Editing a minibinder against a bacterial SnoaL-like polyketide cyclase

Target cyclase: MTTSESEVREVFERYIEALNAHDFDRMTEFVHDELVENGKPVTREDIIAELKAHGDSVPDFTWRVQDIAVDGDRVAARLYNKGTHTKEWLGVAPTGATLEFAEYSFHKVRDGRFYEMNYLIDAQAVQRQLGA

Starting binder, 74 residues: SMVEMIMAMVEQYLKDGKEDIAKVQNKGYRRVLQQVLKEIKDKYENGLTPPLASLQELIFLSNVVNDVLEDAKK

The site lay across the target's β-strands, where Ala76, Tyr104, Phe106 and Leu120 formed a largely nonpolar surface bordered by Asp67, Asp71, Arg74, Arg78, Lys108 and Asp122. The binder covered it with its second and third helices. All structures and effects on binding were computed, not measured. Each mutant was compared with the parent, the best design up to that point. Edited residues always belong to the binder, and their contact partners to the target.

1. Val32Ile, Ile59Val and Asp67Ser were combined. Val32 had rested on target Ala76, Ala77, Tyr104 and Phe106, Ile59 had grazed Asn38, and binder Asp67 had formed salt bridges with Arg74 and Lys108. Predicted binding went up, and this mutant became the parent. Ile32 reached target Asp67 and Ile68, while Ser67 gave up the bridges. The longer isoleucine may have fitted the strands better, but no edit was isolated.

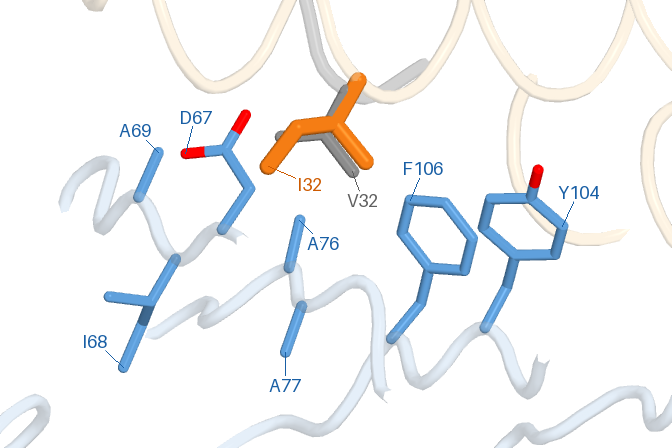
Val32Ile is shown with the old side chain gray, the new one orange, and target residues, including Asp67, Ile68, Ala76 and Phe106, blue. In every panel, a dashed line is a polar contact in that particular model; the discussion ignores those that don't recur across predictions.

2. Leu33Arg, Glu57Met and Phe60Tyr replaced residues lying against target Phe106, Leu120 and both, respectively. The computed effect on binding was severely detrimental. The binder could not be placed reliably, so its contacts were unknown. Burying arginine's charge beside Phe106 was one plausible cause.

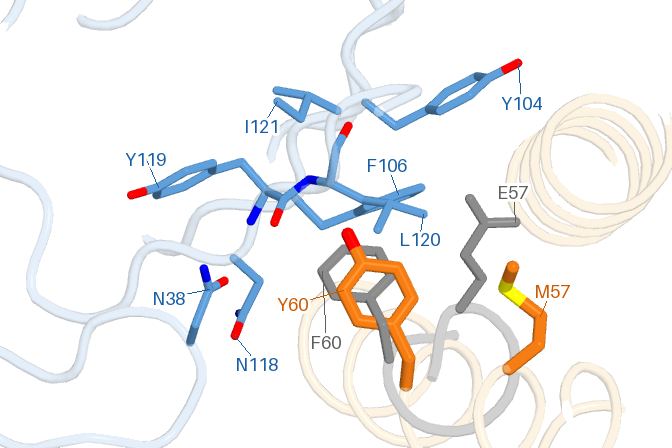
Phe60Tyr and Glu57Met are overlaid on the parent's pose near target Phe106, Asn118 and Leu120.

3. Phe60Val alone removed a ring that had touched target Phe106, Asn118, Tyr119 and Leu120. Recognition of the target was predicted to improve, and the edit was carried forward. Val60 retained only Leu120, but binder Tyr29 gained Phe106, and Ile32 gained Ala77 and Tyr104. The smaller residue perhaps let the second helix settle differently.

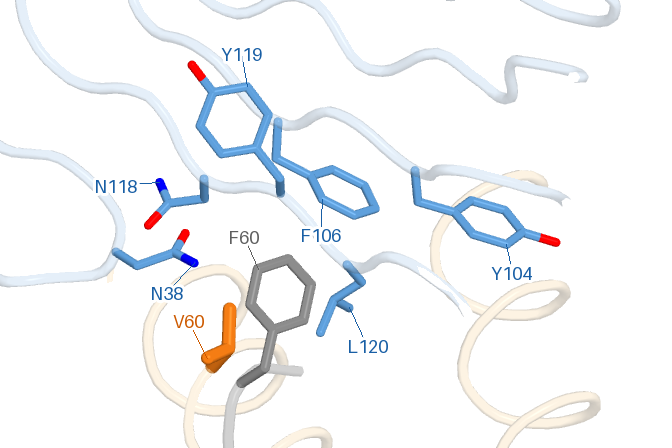
Phe60Val is shown with target Phe106, Asn118, Tyr119 and Leu120.

4. Tyr29Leu, Leu61Val and Val64Asp came together. Tyr29 had spanned target Asp71, Arg74, Val75, Ala76 and Phe106, Leu61 had brushed Leu120, and Val64 had met Phe106 and Asn118. Modelled binding was far weaker than the parent's. The binder shifted, Leu29 kept only target Asp71, and the other two positions had no lasting partner. Losing the broad ring and bringing a charge toward Phe106 may both have hurt.

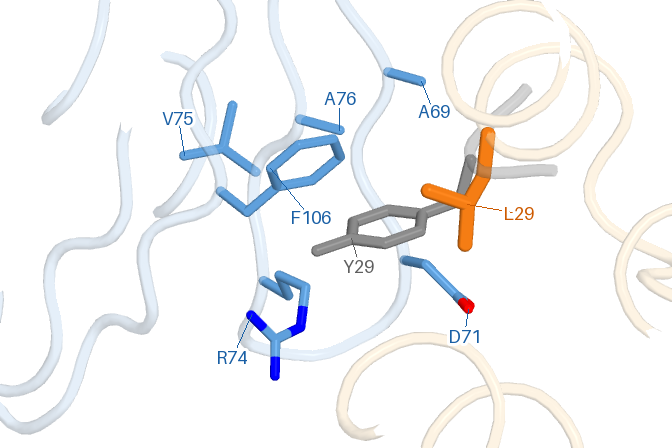
Tyr29Leu is shown with target Asp71, Arg74, Val75, Ala76 and Phe106.

5. Gln35Arg and Val36Leu changed neighbors of target Tyr104, and Lys43Glu changed the salt-bridge partner of Asp122. This sequence was predicted to bind about as tightly as the parent, which was retained. Leu36 added Leu120, while Arg35 and Glu43 faced like charges at Arg78 and Asp122. Water may have screened these repulsions.

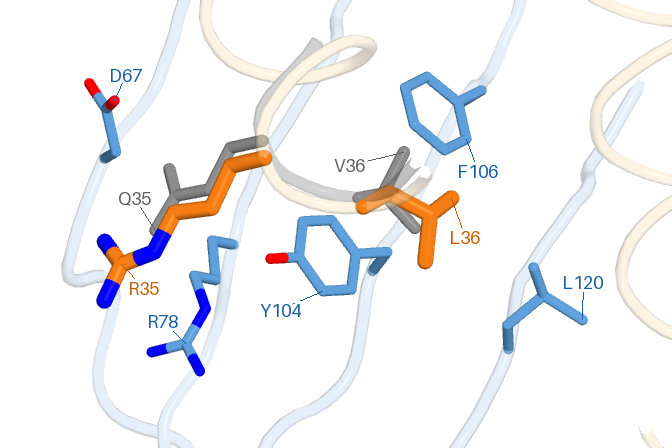
Val36Leu and Gln35Arg are shown with target Arg78, Tyr104, Phe106 and Leu120.

6. Leu33Tyr and Val60Ala altered residues resting on target Phe106 and Leu120, respectively. Predicted binding fell sharply. Tyr33 still met Phe106, but Ala60 hardly reached Leu120, and binder Glu57 lost that contact. Poorer coverage of Leu120 or crowding at position 33 could have been responsible.

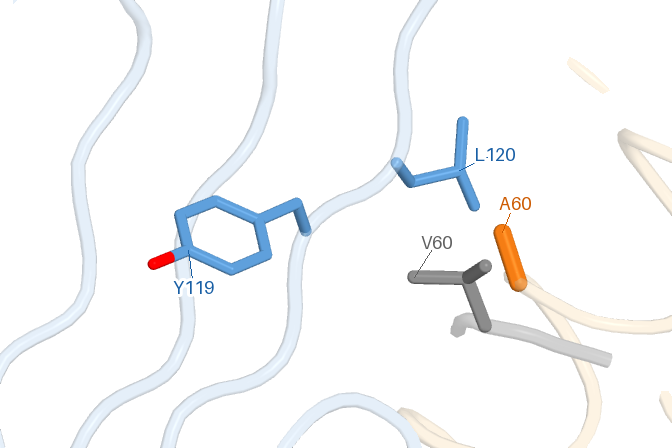
Val60Ala is shown near target Tyr119 and Leu120, with the parent overlaid on the mutant's pose.

7. Val36Leu by itself lengthened a side chain touching target Tyr104 and Phe106. Its computed effect was neutral, and it was not kept. Leu36 again added Leu120, while binder Gln35 lost Tyr104. By comparison, the two charge edits in mutant 5 apparently had little net effect.

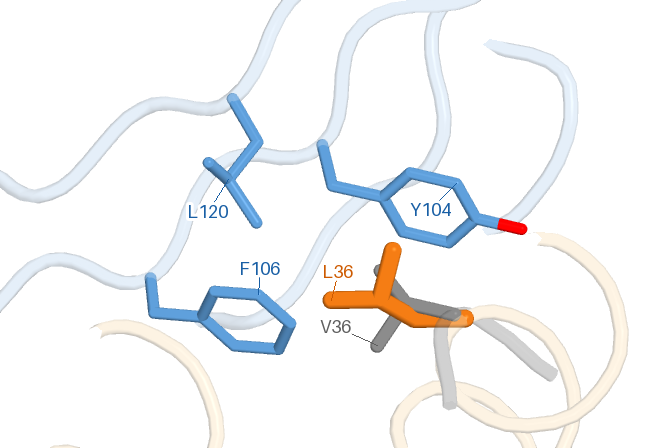
Val36Leu is shown with target Tyr104, Phe106 and Leu120.

8. Val36Phe, Val60Phe and Asp71Leu were combined. The valines had covered target Tyr104, Phe106 and Leu120, and binder Asp71 had paired with Arg74 and Lys108. Recognition was expected to deteriorate greatly. Phe60 recovered its former contacts, but Phe36 lost Phe106, and Leu71 could form no salt bridges. Excess bulk or the missing charge might explain the decline.

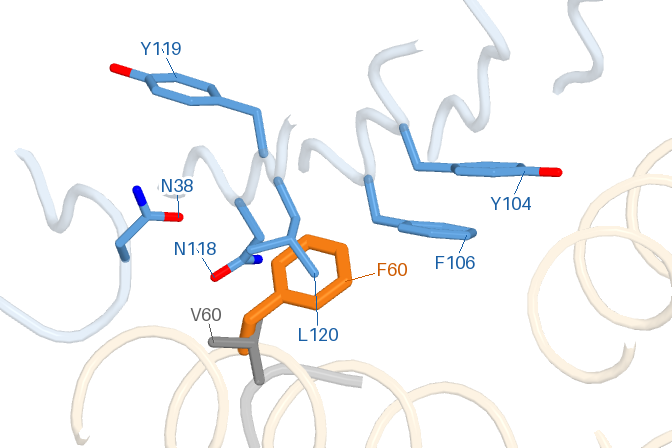
Val60Phe is shown with target Phe106, Asn118, Tyr119 and Leu120.

9. Val68Asp placed an acid where valine had leaned on target Arg74. Modelled binding was weaker than the parent's. Asp68 formed a salt bridge with Arg74 but also approached target Asp71. Repulsion and the cost of stripping water from a carboxylate probably outweighed the new pairing.

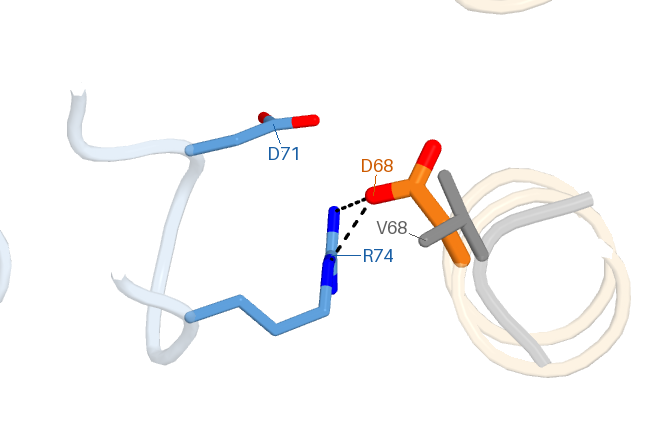
Val68Asp is shown with target Asp71 and Arg74.

10. Leu33Met, Val36Arg and Glu57Tyr changed residues that together had contacted target Tyr104, Phe106 and Leu120. This sequence was predicted to bind much more loosely. No dependable arrangement of the complex emerged, so a poorly accommodated Arg36 charge among the aromatic rings remained only a suspicion.

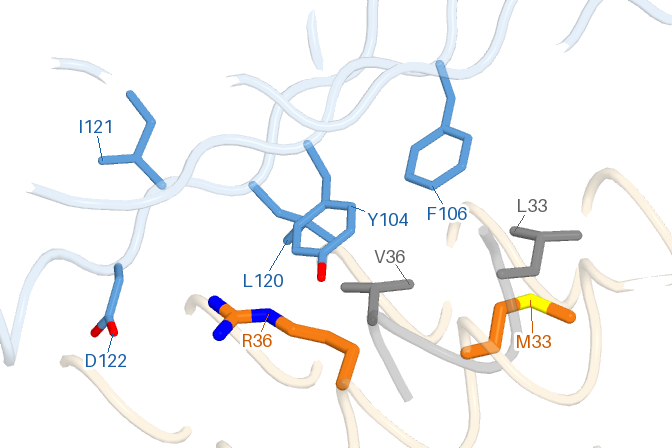
Val36Arg and Leu33Met are overlaid on the parent's pose near target Tyr104, Phe106 and Leu120.

11. Asp71Glu extended the binder acid that bridged target Arg74 and Lys108 near Asp73. Predicted binding stayed about level, and the parent stood. Glu71 kept the same partners, suggesting that either length could deliver the charge.

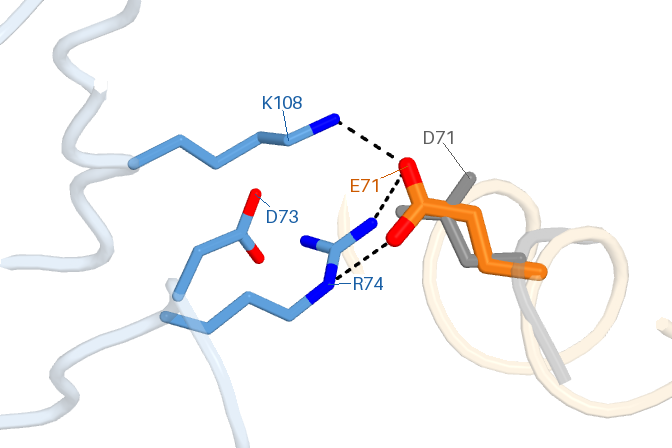
Asp71Glu is shown with target Asp73, Arg74 and Lys108.

12. Val36Ile and Pro50Leu replaced the valine on target Tyr104 and Phe106 and a loop proline on Gln124. The computed effect was neutral, and neither was retained. Ile36 added Leu120, and the Leu50 backbone hydrogen-bonded to Gln124. Reaching Leu120 from position 36 again seemed to offer little.

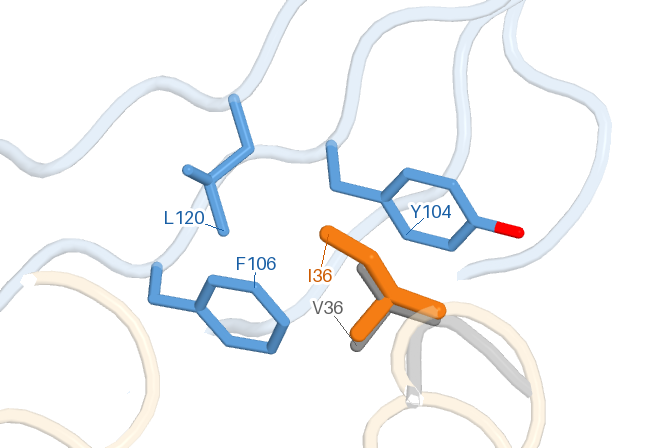
Val36Ile is shown with target Tyr104, Phe106 and Leu120.

13. Gly17Leu accompanied Val60Phe. Gly17, in the first helix, had no persistent target contact, and Val60 had touched Leu120. Recognition was predicted to improve, and this mutant became the parent. Phe60 regained Phe106, Asn118 and Tyr119, while Leu17 stayed off the interface. Only Leu17 distinguished this sequence from the already surpassed mutant 1, which pointed to an indirect benefit, perhaps because leucine supports a helix better than glycine.

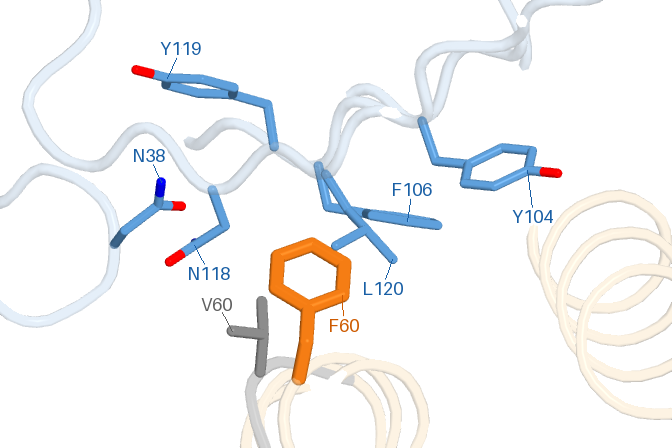
Val60Phe is shown beside target Phe106, Asn118, Tyr119 and Leu120.

14. Gly28Val and Phe60Leu replaced a glycine skimming target Ala69 and the ring spanning Phe106 and Asn118 through Leu120. Modelled binding was weaker than the parent's. Val28 pressed against Ala69, and Leu60 met Asn38 and Leu120. Since losing the ring had helped in mutant 3, lost contacts alone were no explanation; leucine's shape or the branched Val28 may have fitted poorly.

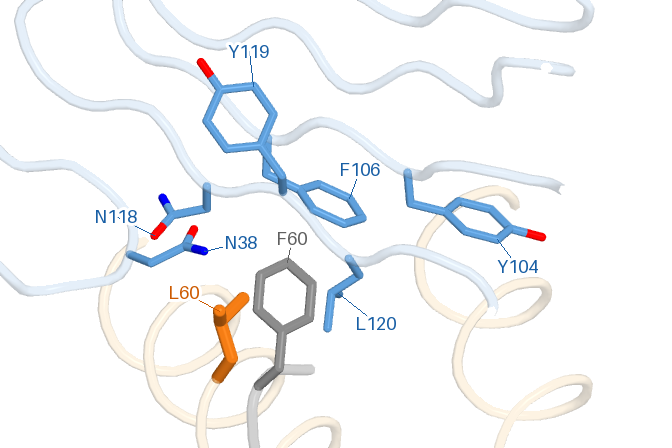
Phe60Leu is shown with target Asn38, Phe106, Asn118 and Leu120.

15. Val36Leu was made in the current parent, where Val36 touched only target Tyr104. The sequence was predicted to bind with essentially unchanged tightness and was set aside. Leu36 added Phe106 and Leu120, but valine apparently sufficed.

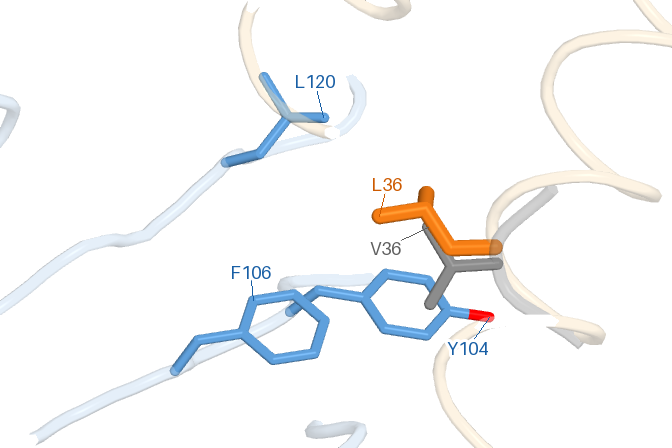
Val36Leu is shown beside target Tyr104, Phe106 and Leu120.

16. Arg31Lys, Ile32Phe and Thr49Gln came together. Arg31 had paired with target Asp67, Ile32 had covered the patch around Ala76, and Thr49 had grazed Gln124 and Arg128. Predicted binding hardly moved, and the parent remained. Lys31 lost the salt bridge, Phe32 added Ala77 and Arg78, and Gln49 lay against Gln124. Gains and losses may have cancelled.

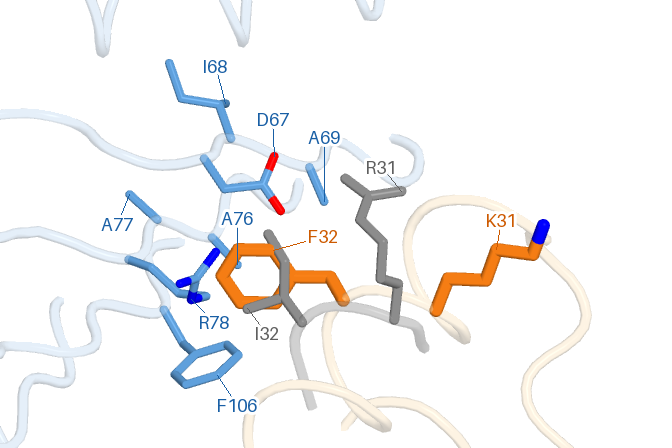
Ile32Phe and Arg31Lys are shown with target Asp67, Ala76, Arg78 and Phe106.

17. Ala53Thr enlarged a residue resting on target Gln124. The computed effect was neutral, and alanine stayed. Thr53 made only glancing contact, suggesting that this interaction contributed little.

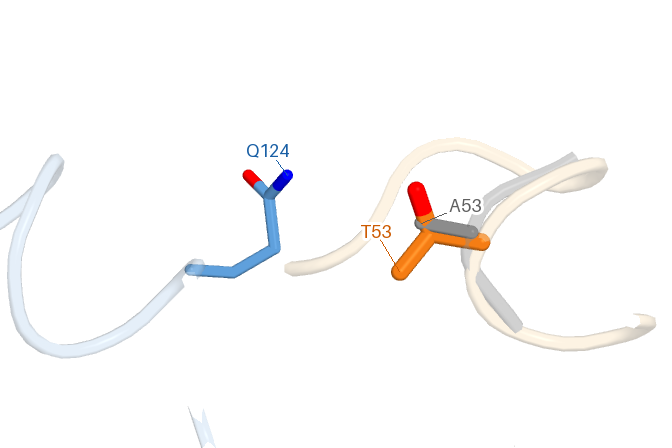
Ala53Thr is shown with target Gln124.

18. Glu4Asp shortened a first-helix residue with no regular target partner. Recognition was expected to continue much as before, and the edit was not adopted. Asp4 likewise lay outside the interface, the likely reason.

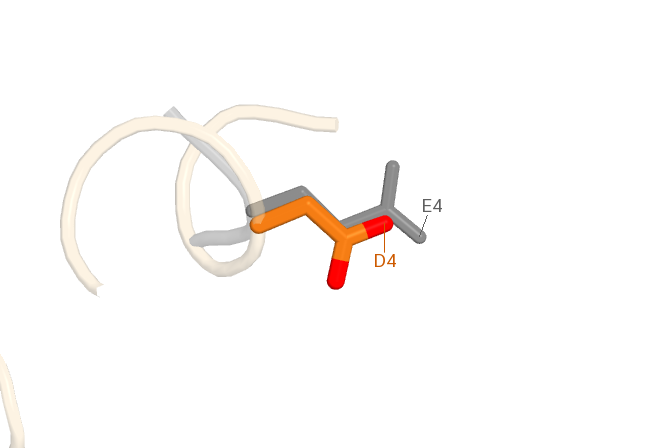
Glu4Asp is shown with no target residue near enough to draw.

19. Leu33Val, Pro50Asn and Glu57Val changed residues on target Phe106, Gln124 and Leu120, respectively. Modelled binding was weaker than the parent's. Both valines kept their partners, but Asn50 scarcely met Gln124, and binder Leu48 lost its backbone hydrogen bond to Arg128. A looser loop or valine's low helix propensity may have outweighed removing the repulsion between Glu57 and target Asp122.

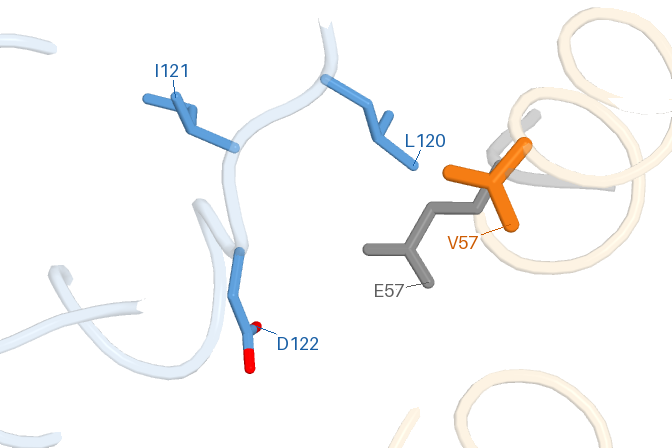
Glu57Val is shown with target Leu120, Ile121 and Asp122.

Mutant 13 was the best overall, with a confidently modelled interface and far better predicted binding than the start. It carried Gly17Leu, Val32Ile, Ile59Val and Asp67Ser.

Final binder: SMVEMIMAMVEQYLKDLKEDIAKVQNKGYRRILQQVLKEIKDKYENGLTPPLASLQELVFLSNVVNSVLEDAKK

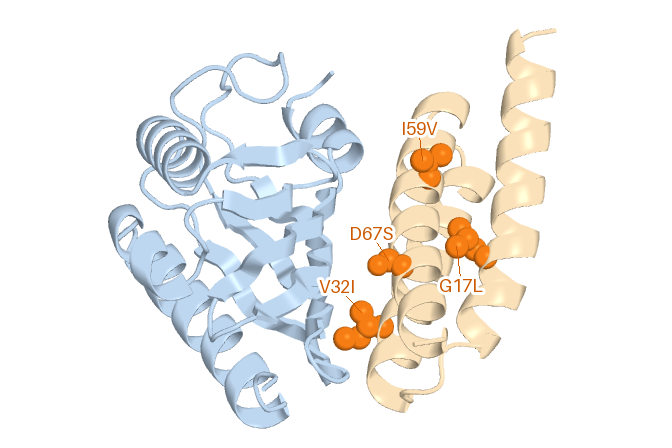
The final complex is shown with the target pale blue, the binder pale orange, and side chains that differ from the start as orange spheres.

The predictions favored a binder that covered target Ala76, Tyr104, Phe106 and Leu120 with largely nonpolar side chains: a broad ring at Tyr29, and aliphatic Ile32, Leu33 and Val64. Binder position 36 accepted valine, leucine or isoleucine, and position 60 worked with valine or phenylalanine, depending on the background. Leucine was preferred to glycine at position 17, away from the target. Around the rim, the best design paired binder Arg31, Glu39 and Lys43 with target Asp67, Arg78 and Asp122, though none of these bridges was tested alone, and either acid at binder position 71 served Arg74 and Lys108.

The predictions disfavored aspartate at binder position 68. They also disfavored mutants with a charge at 33, 36 or 64, leucine at 29 or 71, alanine, leucine or tyrosine at 60, or any tested replacement of Leu33, although each of these came with other edits. Additional contacts did not reliably bring better predicted binding.